# Shaping a Minibinder Against a Prosthecochloris Response Regulator

The starting design was a helical minibinder of 73 residues, set against a response regulator from Prosthecochloris, possibly a single domain of that protein.

Target sequence: MKILVIDDDDAVLNYIREILRHDGFNVLTTDNGSTAFEKLARNCDVTAVITDIIMPEEEGIEIIKKIKSEHPHIKIVAISGGGKMSPQSYLQLAYAVGADATLRKPFGHKELLNTLQNL

Starting binder: FEKLSPEEVKRIAEAFKKGSEEEGMSKEDRETLREVAAAMGTGKEAELRALQEKLNKMPVKNLKAALRVLKSQ

The binder's N-terminal loop and helix 3 lay along the target helix running from Gln88 to Val97, while its helix 4 reached target Glu59, Ile61, Glu62 and Lys65. All structures and binding effects described here were computed, not measured. Each step mutated the incumbent, the best design up to that point.

## Step 1: E2P+A15G

Binder Glu2 rested on target Gln88 and hydrogen-bonded through its backbone to Gln92; binder Ala15 had no lasting contact. Engineered into the incumbent, E2P+A15G was predicted to preserve binding, and the starting design stayed.

Pro2 kept both interactions and Gly15 made none, suggesting that the glutamate side chain was dispensable.

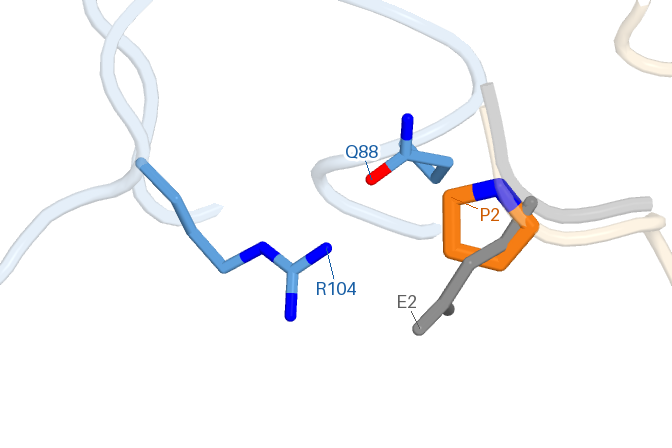
E2P beside target Gln88 and Arg104, with the old side chain gray, the new one orange and target residues blue. Throughout, dashed lines are the polar contacts of just the one model drawn; the description keeps to bonds found in a majority of the models.

## Step 2: L4E+I12Y+R49D

Binder Leu4 touched target Gln88 and Ser89, Ile12 touched target Met85, and Arg49 hydrogen-bonded to target Tyr95. Scoring L4E+I12Y+R49D suggested poorer binding, and it was set aside.

Glu4 bonded to target Ser86 and Ser89, Tyr12 also bonded to Ser89, and Asp49 still engaged Tyr95. However, binder Glu8 lost its bonds to Ser86, and Glu2 its bond to Gln92. The new polar contacts may merely have displaced existing ones.

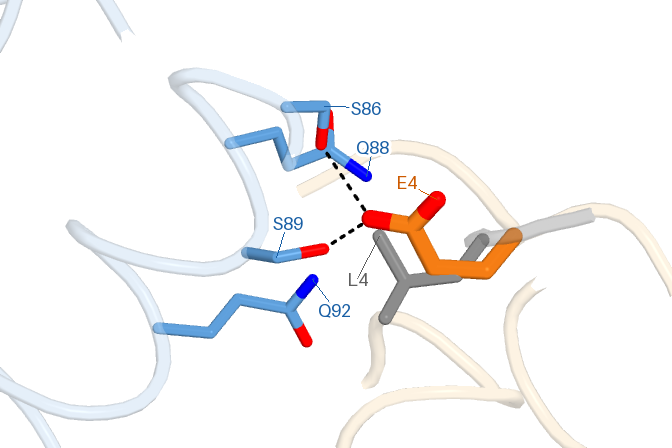
L4E with target Ser86, Gln88, Ser89 and Gln92.

## Step 3: R11K+L70H+Q73E

Binder Leu70 lay against target Met85, while Arg11 and Gln73 grazed target Lys84, Arg11 also brushing Met85. The R11K+L70H+Q73E variant looked, in the model, like a worse binder than the incumbent and was dropped.

His70 only skimmed Lys84 and Met85, Lys11 grazed Lys84, and Glu73 made no lasting contact. Polar histidine may have been a poor substitute for leucine beside methionine, though the binder's N-terminal loop also lost packing.

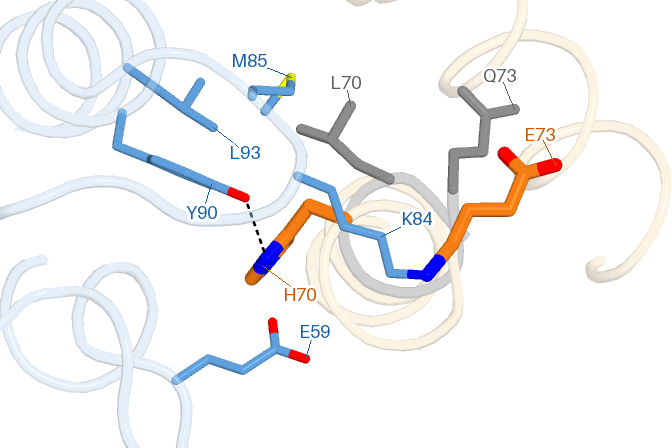
L70H and Q73E near target Glu59, Lys84, Met85, Tyr90 and Leu93.

## Step 4: E2P+N56Q+K71M

Binder Glu2 met target Gln88 and Gln92, the backbone of Asn56 bonded to target Lys65, and Lys71 formed a salt bridge with target Glu59. The E2P+N56Q+K71M variant probably bound better, by prediction, and became the incumbent.

Pro2 retained its contacts, Gln56 added a bond to the Lys65 backbone, and Met71 settled onto target Ile54 and Tyr90. Because E2P had belonged to a neutral pair in step 1, the other two mutations were the likelier contributors. Burying a nonpolar side chain can outweigh an exposed salt bridge, for which water competes.

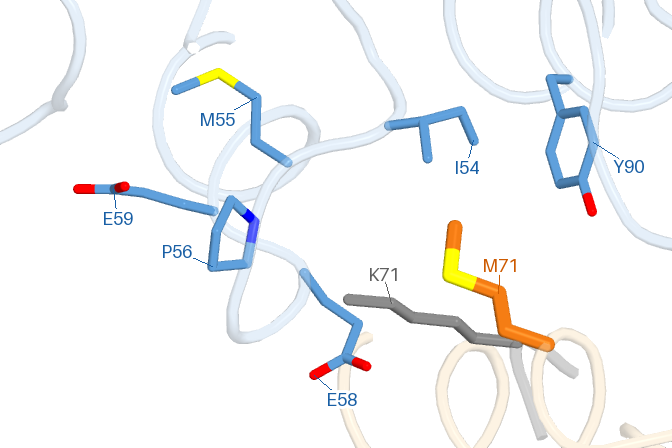
K71M among target Ile54, Glu58, Glu59 and Tyr90.

## Step 5: F1I+P2G+L55Y

Binder Phe1 covered target Leu91, Gln92, Tyr95 and Thr102; Pro2 met Gln88 and Gln92; Leu55 touched Ala96 and bonded through its backbone to Lys65. With F1I+P2G+L55Y, recognition of the target was expected to deteriorate sharply, so the incumbent stood.

The binder could not be placed reliably. Loss of an aromatic ring, a floppier loop or crowding at target Ala96 could each have contributed.

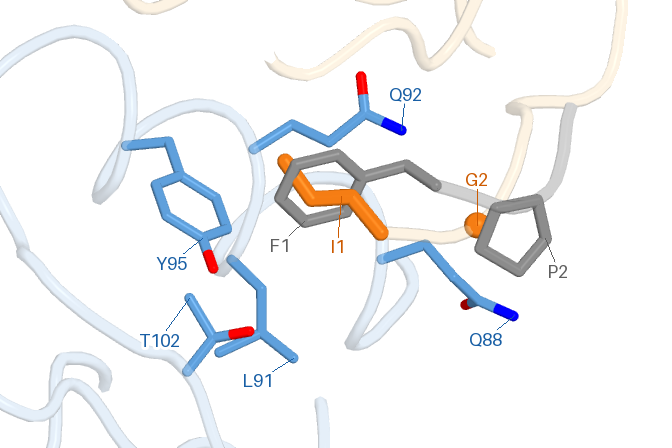
F1I and P2G with target Gln88, Leu91, Gln92, Tyr95 and Thr102.

## Step 6: M40T+E45W+R49Y

Binder Met40 lay on target Ser89 and Gln92, while Glu45 packed against target Tyr95 and Arg49 hydrogen-bonded to it. Introduced into the incumbent, M40T+E45W+R49Y loosened predicted binding greatly and was discarded.

No dependable complex emerged. Threonine may have lacked methionine's reach, and two added rings may have crowded Tyr95.

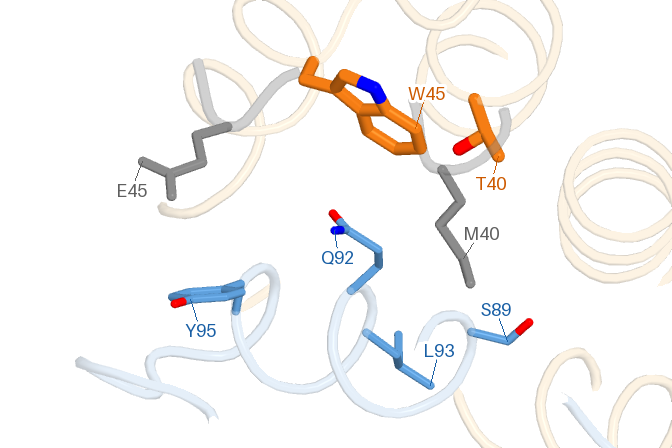
M40T and E45W with target Ser89, Gln92, Leu93 and Tyr95.

## Step 7: L48S+L55W

Binder Leu48 sat against target Gln92, Tyr95 and Ala96, and Leu55 also touched Ala96. Evaluating L48S+L55W suggested far poorer binding, and neither mutation was kept.

The binder's position was again uncertain. Serine would remove much of one nonpolar contact, while tryptophan might overfill the neighboring site.

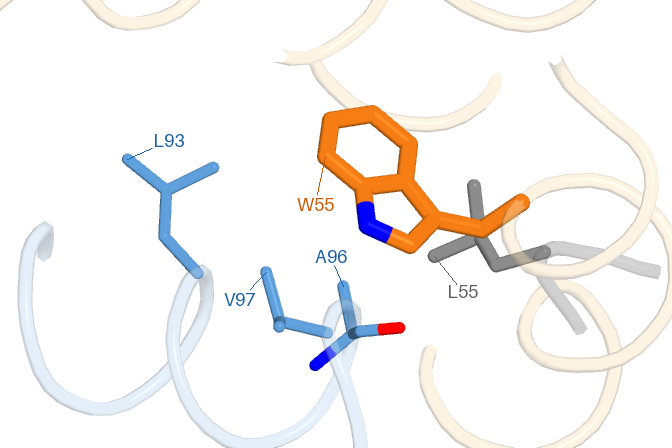
L55W beside target Leu93, Ala96 and Val97.

## Step 8: L4V+L48K+Q52N

Binder Leu4 touched target Gln88 and Ser89, and Leu48 touched Gln92, Tyr95 and Ala96. Binder Gln52 rested on Ala96 and bonded to the Tyr95 backbone. The L4V+L48K+Q52N variant looked like a much worse binder in the calculation and was rejected.

Its binding mode was unresolved. Lysine would bring a charge onto a largely nonpolar patch, and both other mutations shortened contacting side chains.

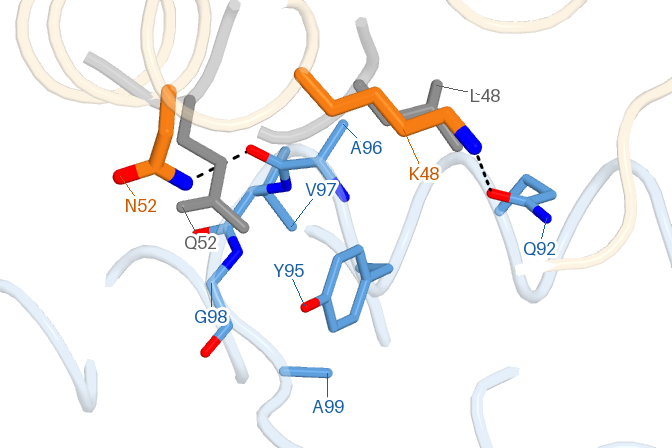
Q52N and L48K with target Gln92, Tyr95, Ala96 and Val97.

## Step 9: Q56W+R68K

Binder Gln56 hydrogen-bonded with target Lys65, and Arg68 grazed target Glu58. The Q56W+R68K variant was predicted to bind far worse, leaving the incumbent unchanged.

Trp56 bonded to the backbone of target Val97 but abandoned Lys65, as did binder Leu63. Lys68 made no lasting contact. The bulky indole may have disturbed the fit around Lys65.

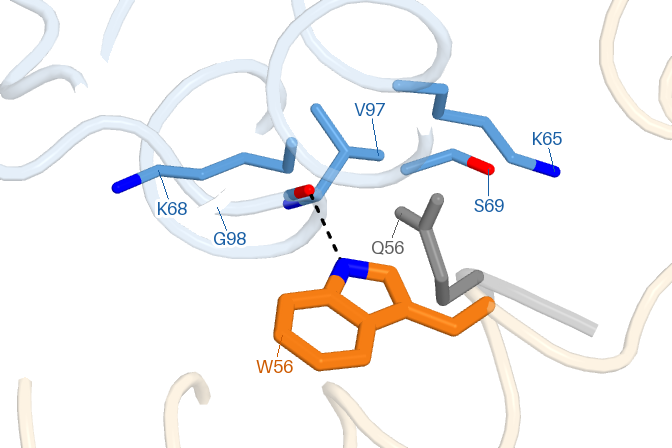
Q56W near target Lys65, Lys68, Ser69, Val97 and Gly98.

## Step 10: K3P+E21K

Neither binder Lys3 nor Glu21 touched the target consistently. With K3P+E21K, recognition was expected to improve, and this variant became the incumbent.

Pro3 only brushed target Gln88, and Lys21 stayed clear. Binder Glu45 and Arg49 gained hydrogen bonds to target Tyr95, while Pro2 and Gln52 lost bonds. Proline may have stiffened the loop, but the contacts offered no clear explanation.

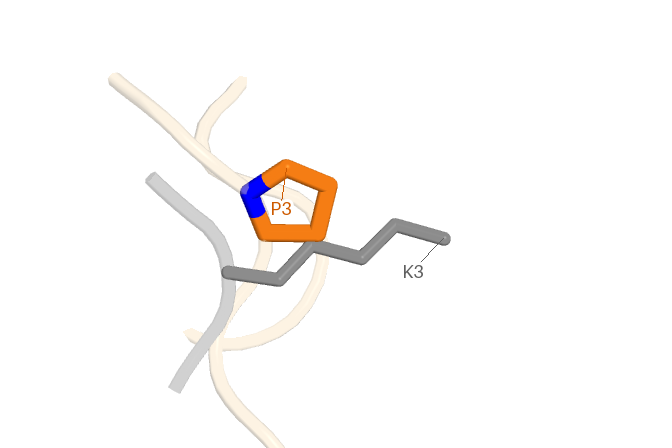
K3P, with no target residue close enough to be drawn.

## Step 11: K10R+G19I+E47D

Binder Lys10, Gly19 and Glu47 all lacked persistent target contacts. Built into the incumbent, K10R+G19I+E47D tightened predicted binding, and all three were carried forward.

None of the new residues engaged the target. Elsewhere, binder Phe1, Met40 and Gln56 gained packing on target Leu91, Leu93 and Lys68, respectively, while other contacts lapsed. Replacing a helical glycine may have steadied the fold, but this effect was not isolated.

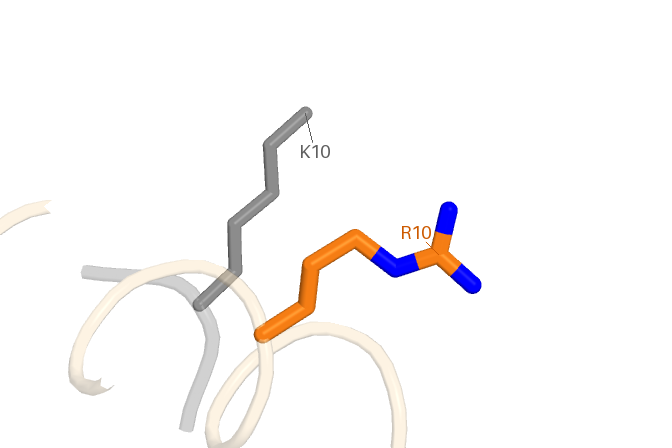
K10R, with no target residue within drawing range.

## Step 12: F1V+V36A+S72T

Binder Phe1 spanned target Gln88, Leu91, Gln92 and Tyr95; Val36 and Ser72 grazed target Leu93 and Lys84, respectively. Scoring F1V+V36A+S72T suggested much poorer binding, and the incumbent was retained.

Val1 reached only Gln92, Ala36 lost contact, and Thr72 still skimmed Lys84. Together with step 5, this suggested that smaller, branched side chains could not replace the broad phenyl ring, although neither step changed it alone.

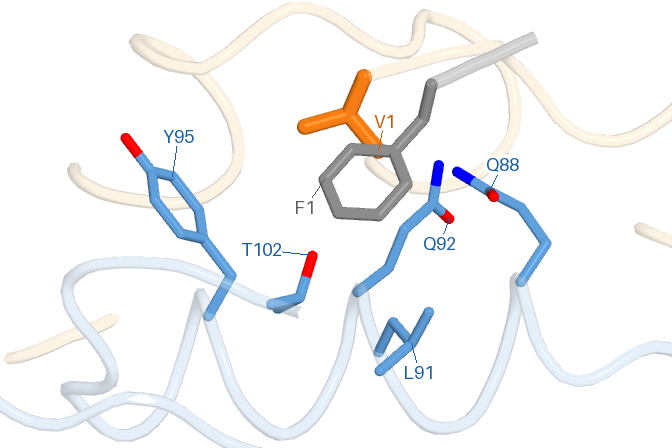
F1V with target Gln88, Leu91, Gln92, Tyr95 and Thr102.

## Step 13: L55I+R68K

Binder Leu55 lay on target Ala96 and Val97, and Arg68 now formed a salt bridge with target Glu58. The L55I+R68K variant looked like a worse binder in the model and was not adopted.

Ile55 kept both partners, whereas Lys68 touched Glu58 without the bridge. Binder Arg49 also lost bonds to the target backbone. Lysine's shorter reach or isoleucine's branching near the helix backbone could have been responsible.

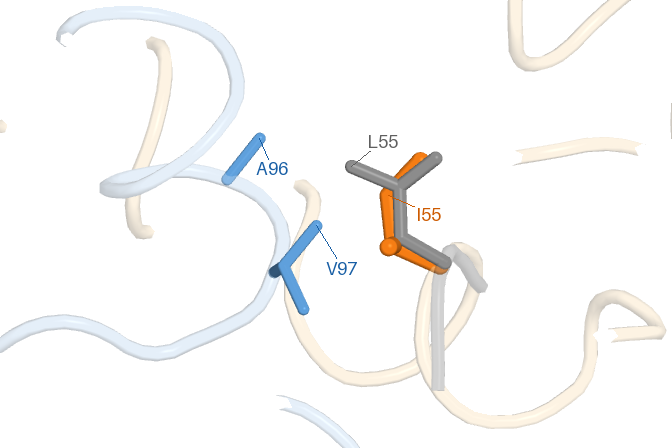
L55I against target Ala96 and Val97.

## Step 14: E45T+L67V+S72V

Binder Glu45 packed and hydrogen-bonded against target Tyr95, Leu67 nestled among target Ile53, Glu58, Ile61, Tyr90 and Leu93, and Ser72 grazed target Lys84. The E45T+L67V+S72V variant probably bound worse, as computed, and was set aside.

Thr45 touched Tyr95 without bonding, Val67 reached only Glu58 and Ile61, and Val72 lost contact. Shorter side chains apparently left the hydrophobic pocket underfilled and Tyr95 less well held.

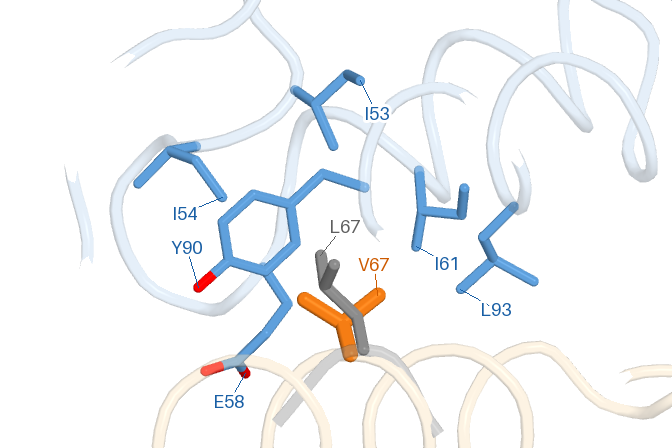
L67V among target Ile53, Ile54, Glu58, Ile61, Tyr90 and Leu93.

## Step 15: M25F+K44S

Binder Met25 and Lys44 occupied loops without lasting target contact. With M25F+K44S, recognition was expected to continue essentially unaltered, and the incumbent stayed.

Neither replacement engaged the target, which plausibly explained the tolerance.

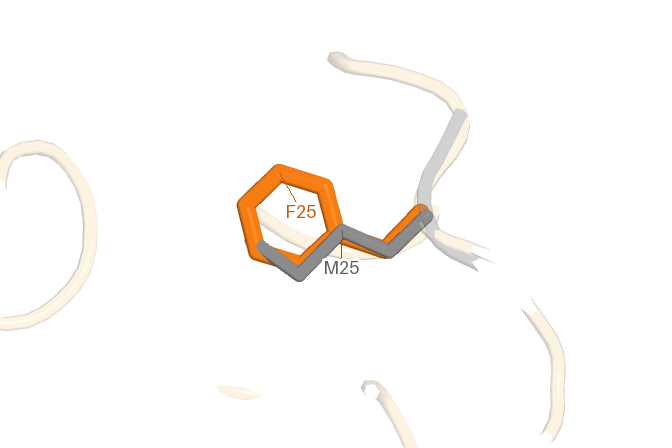
M25F, with no target residue near enough to be shown.

## Step 16: L48F+M71A

Binder Leu48 touched target Gln92, Tyr95 and Ala96, and Met71 touched target Ile54 and Tyr90. Engineered into the incumbent, L48F+M71A loosened predicted binding greatly and was discarded.

Phe48 kept the same partners, but Ala71 lost Ile54, and binder Phe1 and Met40 lost packing on target Leu91 and Leu93. The ring may have pushed the surfaces apart while alanine left a gap.

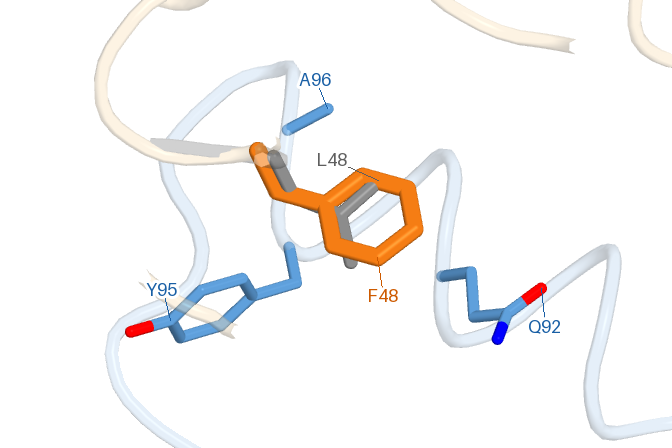
L48F with target Gln92, Tyr95 and Ala96.

## What the target wants from a binder

The best design arose in step 11 and carried E2P+K3P+K10R+G19I+E21K+E47D+N56Q+K71M. Its interface was modelled with confidence, and it was predicted to bind far better than the starting design.

Final binder: FPPLSPEEVRRIAEAFKKISKEEGMSKEDRETLREVAAAMGTGKEADLRALQEKLQKMPVKNLKAALRVLMSQ

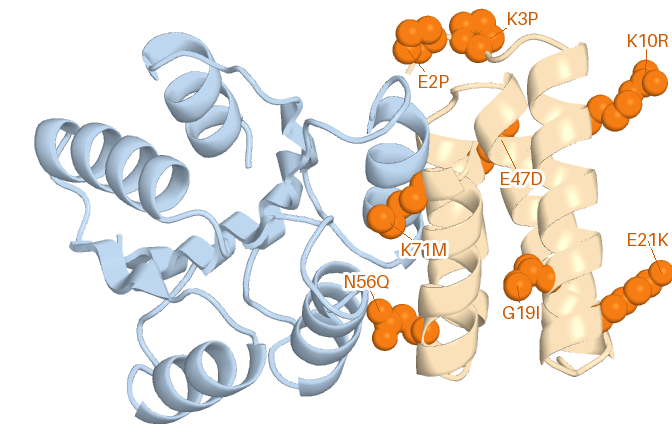
The final complex, with the target pale blue, the binder pale orange and side chains that differ from the start as orange spheres.

Because mutations came in groups, each single-position preference remained an inference. Along the target helix from Gln88 to Val97, the predictions favored an aromatic ring at binder position 1, a long methionine at 40, and leucines at 48 and 55. On binder helix 4, they favored Leu67, Leu70 and Met71, nonpolar side chains long enough to cover the patch formed by target Ile53, Ile54, Ile61, Tyr90 and Leu93.

Around these contacts, the predictions favored long polar binder residues: Glu45 and Arg49 at target Tyr95, Gln56 at target Lys65, and Arg68 at target Glu58. Binder Lys64 paired with target Glu62 but was never varied. They disfavored shortening the nonpolar anchors, placing polar residues at binder position 48 or 70, and adding aromatic bulk at 48, 55 or 56. Positions with little or no target contact also offered predicted gains, possibly by steadying the binder itself.